# Reshaping a nanobody against a DUF1798 protein

The target is a DUF1798 domain-containing protein from Cytobacillus, possibly just one domain of it.

Target sequence: MNMMNKLAKHSKEMLMHLEWIEKRYIDGRKENKKADFFGEVKPYADKVKQELDVWKEEALHFLQSKATKKLWPMQINSAYDQIETCSIQAFYPETSKSRFTNQLQSAKYVVETLLRIVEESEV

Starting nanobody: QVQLVESGGGLVQSGDSLRLSCTASGRSISDFRMGWYRQAPGKRRELVADINYLGLTIYADSVKGRFTISRDNTKDTVYLQMNSLKPEDTAVYYCNAYDLSESDDYWGKGTQVTVSS

Modelled complex:
Amino acid sequence: MNMMNKLAKHSKEMLMHLEWIEKRYIDGRKENKKADFFGEVKPYADKVKQELDVWKEEALHFLQSKATKKLWPMQINSAYDQIETCSIQAFYPETSKSRFTNQLQSAKYVVETLLRIVEESEV
Amino acid sequence: QVQLVESGGGLVQSGDSLRLSCTASGRSISDFRMGWYRQAPGKRRELVADINYLGLTIYADSVKGRFTISRDNTKDTVYLQMNSLKPEDTAVYYCNAYDLSESDDYWGKGTQVTVSS
């Protein structure tokens, strides 16, 4: 399977994670309950991190070989950090709503933009 | 490494229901992103529904509200419940398994679904 097909699948998975992360945060604020770090937070964050590592490598490789001005490598690095951070912060209702939401939307924009570029390149 | 076998296709009338099954062997699918794709003659293969390891789903707009994807990891099986079938749903339906950790893609051989008016 070529790198572009893999990158599209990984990018779609990241969008699903961002949706789950947002819902988890909203639901956690309603219940105002502390998360179980070892039972809930760490297993999820570790899974996201493994998938993020692959996504980032594939995304940076794609941008190196593709002449586009819509996305820069620095934006991939920022989205990586934002998704990793949000994957943990989602479990803690004390996280600032505006800060959490801004990080989430910024990462979502980058992942969505990358996915569009990748899918357009499949033609 | 992973073998996928679809079943449940057939010839049905408009408005009928079908349930497709896809059983995996070789490895557990509990960590896989699973999906159903379809290809009508002369068209590109298109996504019908995806379900990730967390149970989150994505559906094509043309099937929302009519089709439901689900998974049973204890049986290594993914299902597609197709209700209110239309002639435009006629296609070969393929099961897909994607291992995000290995970046590996596996496909079944497909099962034909034909919906007559």

The nanobody sits against a mostly helical surface, and its residues are numbered sequentially rather than by an antibody scheme. Its CDR2 loop covers the target's Met16, His17 and Trp20, CDR1 reaches the target's Glu13, and CDR3 lies along the target's Lys6, Lys9 and His10.

Every structure and binding effect here is a computed prediction, not a measurement. In each step, a script swaps residues in the best nanobody so far, the parent.

## Leu54→Asp and Leu56→Phe

Can CDR2 take a charge and a ring together? Both leucines rest on the target's Trp20, and Leu56 also touches its Met16.

The variant ranks lower. It has no dependable pose, so neither swap can be singled out.

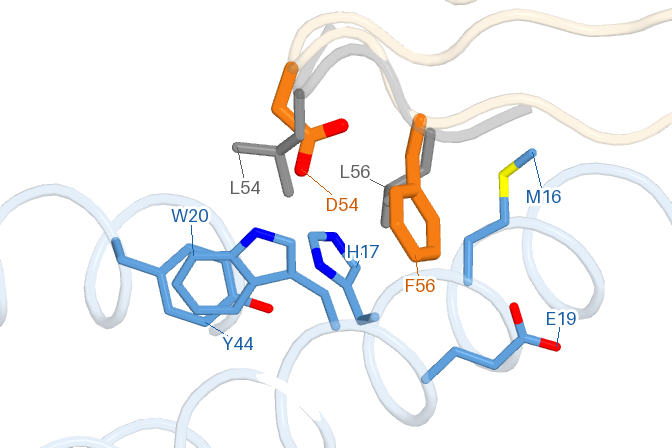
Leu54→Asp and Leu56→Phe overlaid on the parent's pose near target Met16 and Trp20, with old side chains gray, new ones orange and target residues blue. Only one of the repeated predictions is pictured each time, with dashes for its possible hydrogen bonds; the text follows the consensus of the predictions, so the two can differ.

## Arg33→Phe and Leu56→Phe

What if Arg33 in CDR1, which forms a salt bridge with the target's Glu13, becomes aromatic along with Leu56?

The modelled interface improves, and this becomes the parent. Phe33 lies against the target's Lys12, Glu13 and Met16, while Phe56 keeps the leucine's contacts and adds target Glu19. The binder's Asp50 also gains a salt bridge to target Lys12. Broader packing around the methionine may outweigh the lost charge pair, though the swaps share the credit.

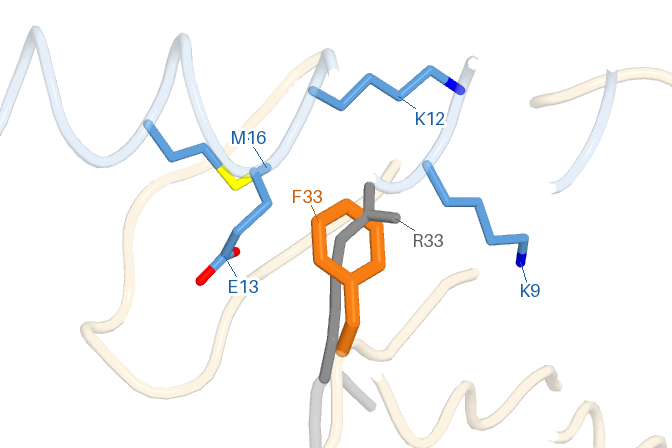
Arg33→Phe beside target Lys9, Lys12, Glu13 and Met16.

## Tyr53→Phe and Phe56→Thr

Can CDR2 manage with smaller side chains? In this parent, Tyr53 hydrogen-bonds to the target's Glu13, His17 and Glu51, and Phe56 covers its Met16, Glu19 and Trp20.

The design ranks far lower, with no reliable placement. Losing the hydroxyl, the ring at 56, or both could be responsible.

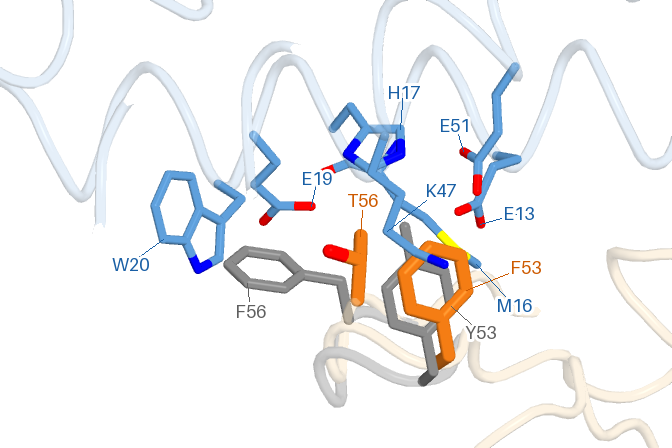
Tyr53→Phe and Phe56→Thr on the parent's pose, near target Glu13, His17 and Trp20.

## Leu54→Arg

Would a long, positive side chain suit the spot where Leu54 meets the target's Trp20?

The modelled interface deteriorates sharply, and the pose becomes uncertain. Arginine can stack on tryptophan, but this site seems to prefer a compact, nonpolar partner.

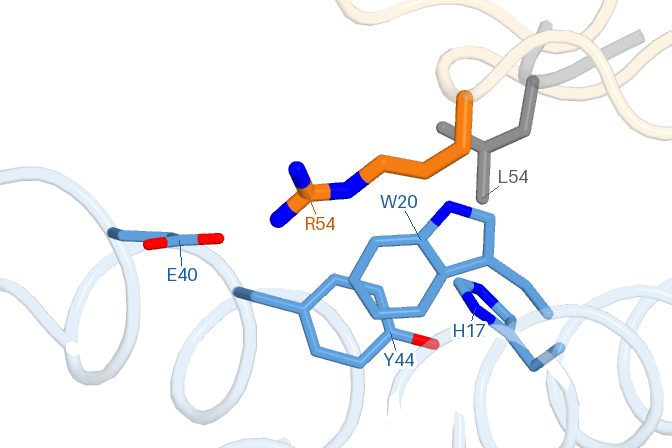
Leu54→Arg near target His17, Trp20, Glu40 and Tyr44.

## Tyr53→Phe and Tyr98→Phe

How much do the hydroxyls matter? Tyr53 has its polar links to the target's Glu13, His17 and Glu51. Tyr98 in CDR3 lies along target Lys6, Lys9 and His10, hydrogen-bonding to the histidine.

Without them the nanobody ranks far lower and finds no convincing pose. Phenylalanine keeps each ring, so at least one hydroxyl probably helps hold the binder in place.

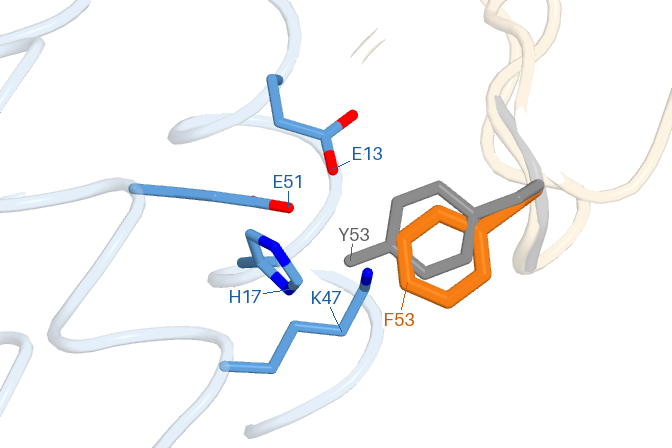
Tyr53→Phe on the parent's pose, among target Glu13, His17, Lys47 and Glu51.

## Leu100→Phe

Does a ring suit CDR3, where Leu100 nestles against the target's His10 and Glu13?

The variant ranks far lower, and its position is unresolved. A rigid ring may fit this spot less well than branched leucine.

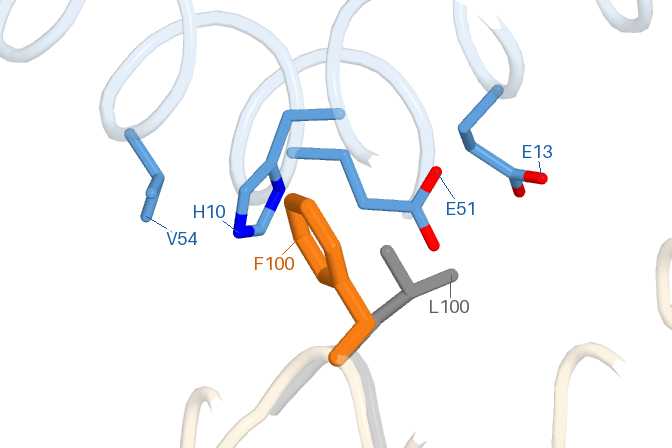
Leu100→Phe on the parent's pose, near target His10, Glu13, Glu51 and Val54.

## Leu54→Asp

What does aspartate do by itself in place of Leu54, the neighbor of the target's Trp20?

The modelled interface deteriorates badly, leaving no trustworthy pose. Both charges have now fared poorly here, which suggests that the nonpolar contact matters.

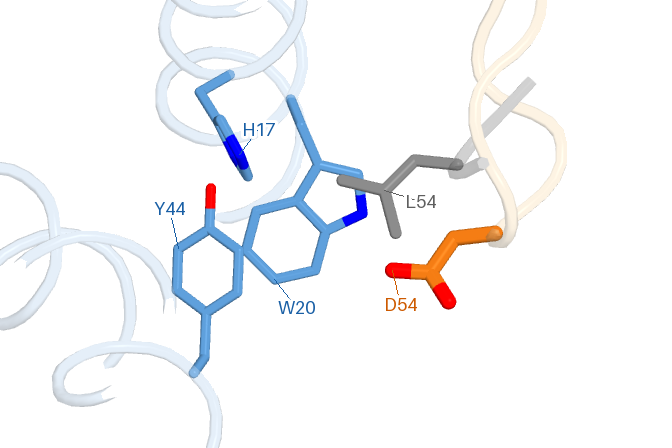
Leu54→Asp beside target His17, Trp20 and Tyr44.

## Leu54→Asp and Leu100→Phe

Do these swaps behave differently together? They replace the leucines touching target Trp20 and target His10 and Glu13, respectively.

The pair ranks far lower, with no settled pose. Neither appears to compensate for the other.

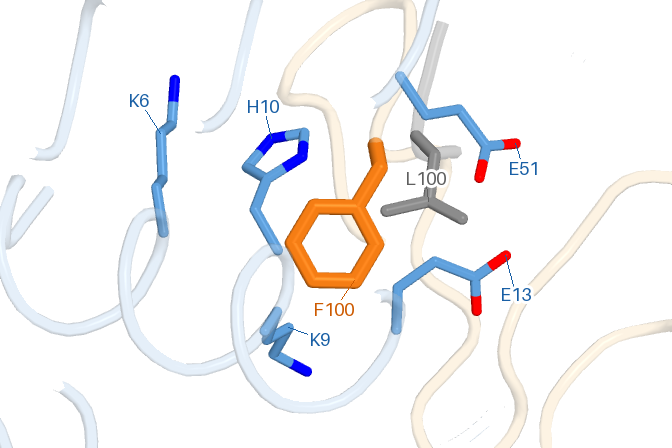
Leu100→Phe on the parent's pose, near target Lys9, His10 and Glu13.

## Ser103→Glu

What happens when a longer, acidic residue replaces Ser103 in CDR3? The serine touches the target's Lys6 and makes a backbone hydrogen bond to it.

The modelled interface improves greatly, giving a new parent that also carries Phe33 and Phe56. Glu103 keeps the backbone bond and reaches the target's Val54, so the extra length may help. It also sits near the like-charged target Glu58, however, and the contacts do not fully explain so large a gain.

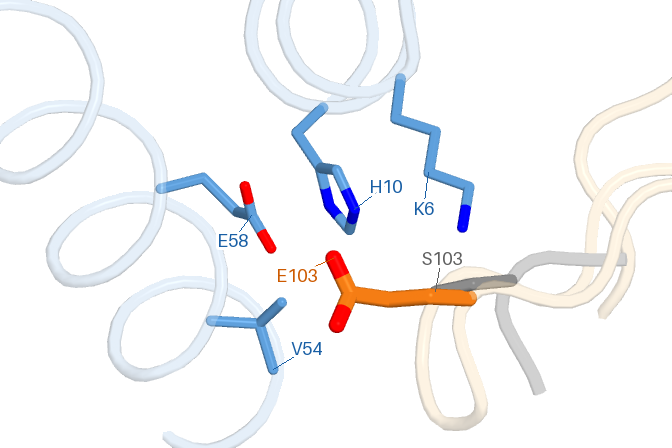
Ser103→Glu with target Lys6, His10, Val54 and Glu58.

## Ile58→Leu and Leu100→Phe

How does the new parent take a pair of nonpolar swaps? Ile58 in CDR2 touches the target's Lys12 and Met16, and Leu100 still meets its His10 and Glu13.

This variant ranks far lower. Leu58 keeps the same partners and Phe100 adds target Lys9, so the contacts offer no clear cause. The ring's earlier showing makes it the likelier suspect.

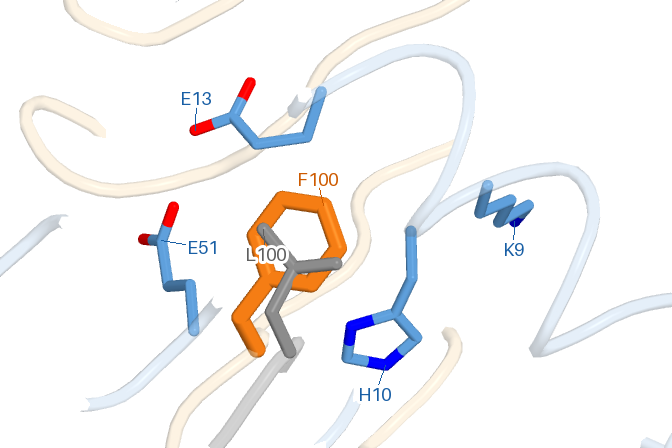
Leu100→Phe, one of the two swaps, near target Lys9, His10, Glu13 and Glu51.

## Leu100→Phe

And if only Leu100 changes, beside target His10 and Glu13?

The modelled interface again deteriorates steeply. Phe100 keeps those partners and adds target Lys9 and Glu51, but the binder's Phe33 loses touch with Lys9 and its Glu103 leaves target Val54. The ring may gain contacts at its neighbors' expense.

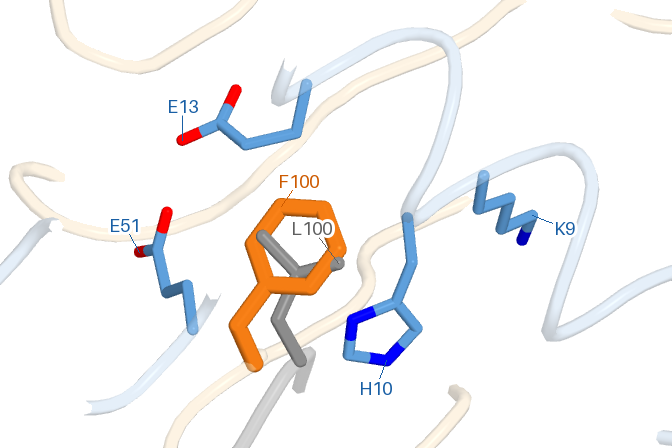
Leu100→Phe among target Lys9, His10, Glu13 and Glu51.

## Leu54→Asp and Leu100→Phe

With Glu103 present, what comes of replacing both Leu54, on target Trp20, and Leu100, on target His10 and Glu13?

The design ranks far lower. The pose shifts, with Asp54 pairing with target Lys47 and Phe100 adding target Lys9. The binder's Tyr53 slips off target His17, its Phe56 leaves target Glu19, and its Glu103 trades the backbone bond to target Lys6 for a salt bridge. New charge pairs apparently cannot replace the original fit.

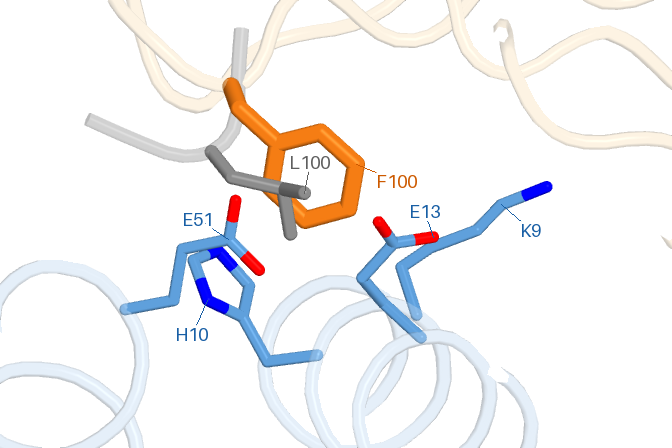
Leu100→Phe, from the paired swap, beside target Lys9, His10, Glu13 and Glu51.

## Tyr53→His and Phe56→Lys

Would more polar residues suit CDR2? Tyr53 now leans on the target's His17 and Lys47, while Phe56 spans its Met16, Glu19 and Trp20.

The result ranks far lower and cannot be placed reliably. Lysine could in principle pair with Glu19, but giving up both large rings probably sacrifices too much packing.

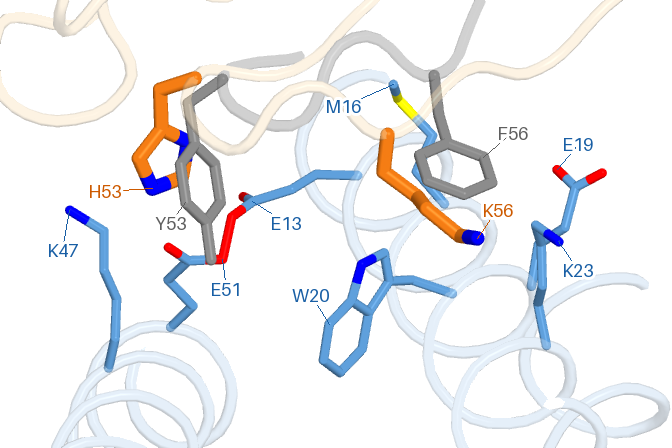
Tyr53→His and Phe56→Lys near target Glu13, Met16, Glu19, Trp20 and Lys47.

## Leu54→Asp

How does this parent respond when only Leu54, resting on target Trp20, turns acidic?

The modelled interface deteriorates severely, and no clear pose emerges. The gain in CDR3 does not seem to make this leucine dispensable.

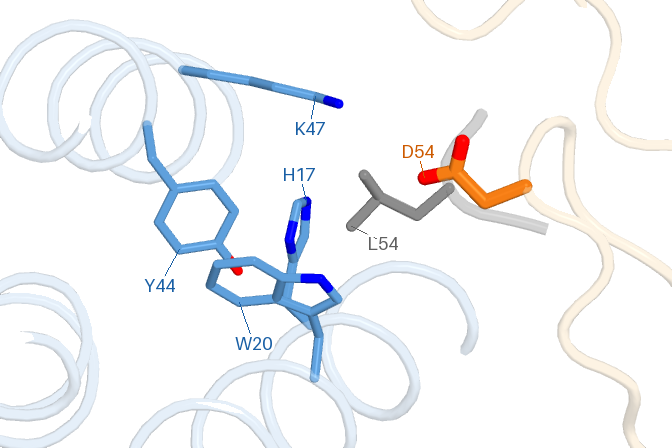
Leu54→Asp with target His17, Trp20, Tyr44 and Lys47.

## Asp31→Pro and Asp50→Phe

What do these aspartates contribute? Asp31 in CDR1 only grazes the target's Lys47, whereas Asp50 in CDR2 forms a salt bridge with its Lys12.

Replacing both ranks far lower, with the pose in doubt. The lost bridge is a plausible cause, but proline could also distort CDR1.

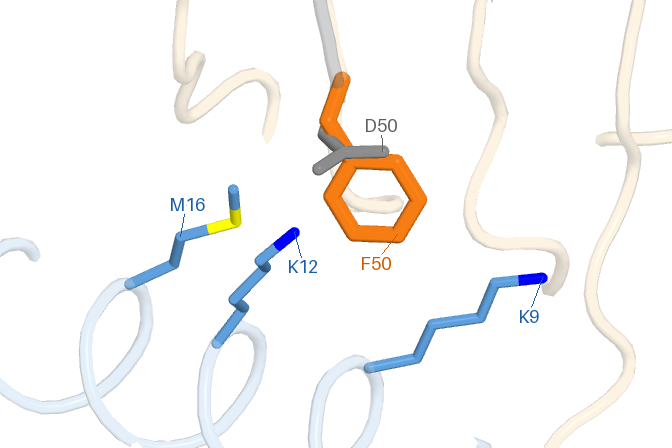
Asp50→Phe on the parent's pose, near target Lys9, Lys12 and Met16.

## Phe56→Tyr and Glu103→Asp

Are close relatives interchangeable? Phe56 covers target Met16, Glu19 and Trp20, and Glu103 touches target Val54 while its backbone bonds to target Lys6.

The variant ranks far lower, and the pose moves. Tyr56 misses Glu19, and the binder's Leu54 comes off Trp20. Asp103 forms a salt bridge with Lys6 and a hydrogen bond with target His10, but no longer reaches Val54. The added hydroxyl or the shorter acid may upset the fit.

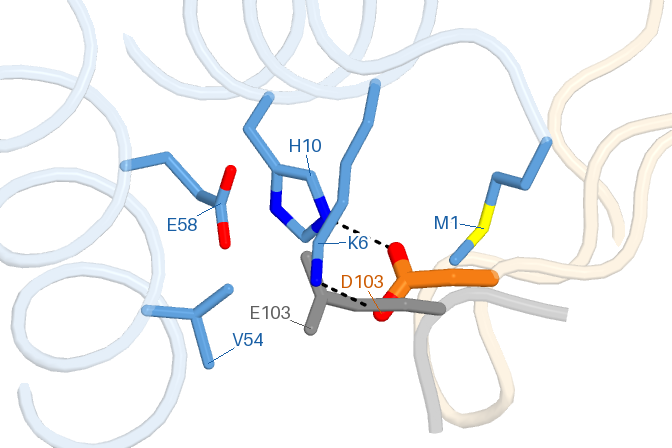
Glu103→Asp near target Met1, Lys6, His10, Val54 and Glu58.

## Leu54→Asp and Ile58→Leu

What follows from changing Leu54, on target Trp20, together with Ile58, on target Lys12 and Met16?

The modelled interface deteriorates. In a shifted pose, Asp54 bridges to target Lys47 but lies near the like-charged target Glu51, and Leu58 adds target Leu15. The binder's Asn52 loses its hydrogen bond to target Glu13, and its Tyr53 leaves target His17 and Lys47. Given its effect alone, aspartate is the likelier cause.

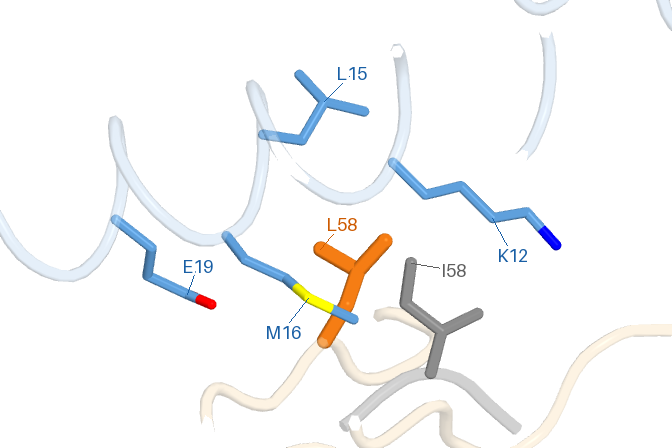
Ile58→Leu beside target Lys12, Leu15, Met16 and Glu19.

## Ile58→Met

Does a flexible methionine differ from Ile58 against the target's Lys12 and Met16?

The ranking is essentially unchanged, and the parent stays. Met58 keeps those contacts and adds target Leu15, suggesting some room for variation with little to gain.

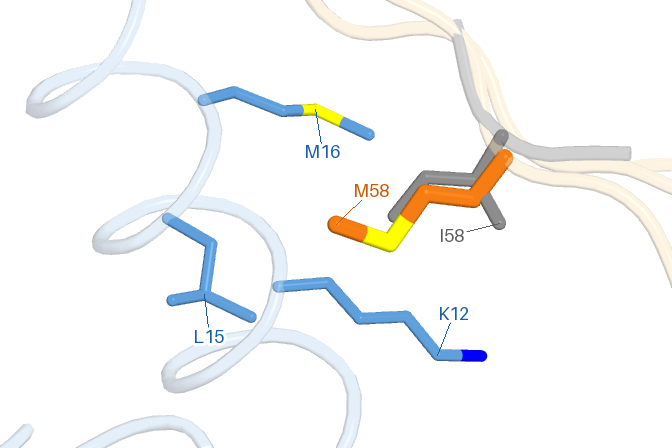
Ile58→Met beside target Lys12, Leu15 and Met16.

## The resulting nanobody

The best design carries Arg33→Phe, Leu56→Phe and Ser103→Glu. It ranks far higher than the start, with a confidently predicted interface.

Final sequence: QVQLVESGGGLVQSGDSLRLSCTASGRSISDFFMGWYRQAPGKRRELVADINYLGFTIYADSVKGRFTISRDNTKDTVYLQMNSLKPEDTAVYYCNAYDLSEEDDYWGKGTQVTVSS

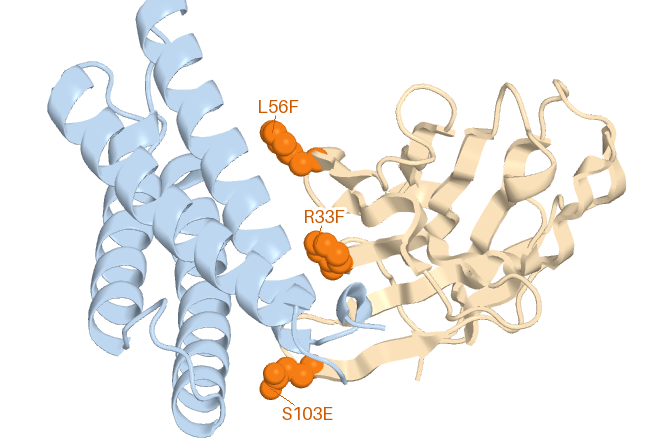
The whole complex, with the target pale blue, the nanobody pale orange and the changed side chains as orange spheres.

## What this target wants

The predictions favor nonpolar cover for the target's Met16 and Trp20: phenylalanines at binder positions 33 and 56, which arrived together, leucine at 54, and isoleucine or methionine at 58. Along the same helix, they favor the binder's Leu100 against target His10 and Glu13, and its Glu103 reaching from target Lys6 to Val54.

Polar contacts complete the modelled site. The binder's Asp50 pairs with target Lys12, its Asn52 with target Glu13, and its Asn96 and Asp105 with target Lys9. Binder Tyr53, Tyr98 and Asp50 look worth keeping, though they were only changed in combination, and Asn52, Asn96 and Asp105 were never varied.

The clearest things to avoid are a charge at binder position 54 and phenylalanine at 100. An extra contact or salt bridge is not enough in these models when it displaces the packing already there.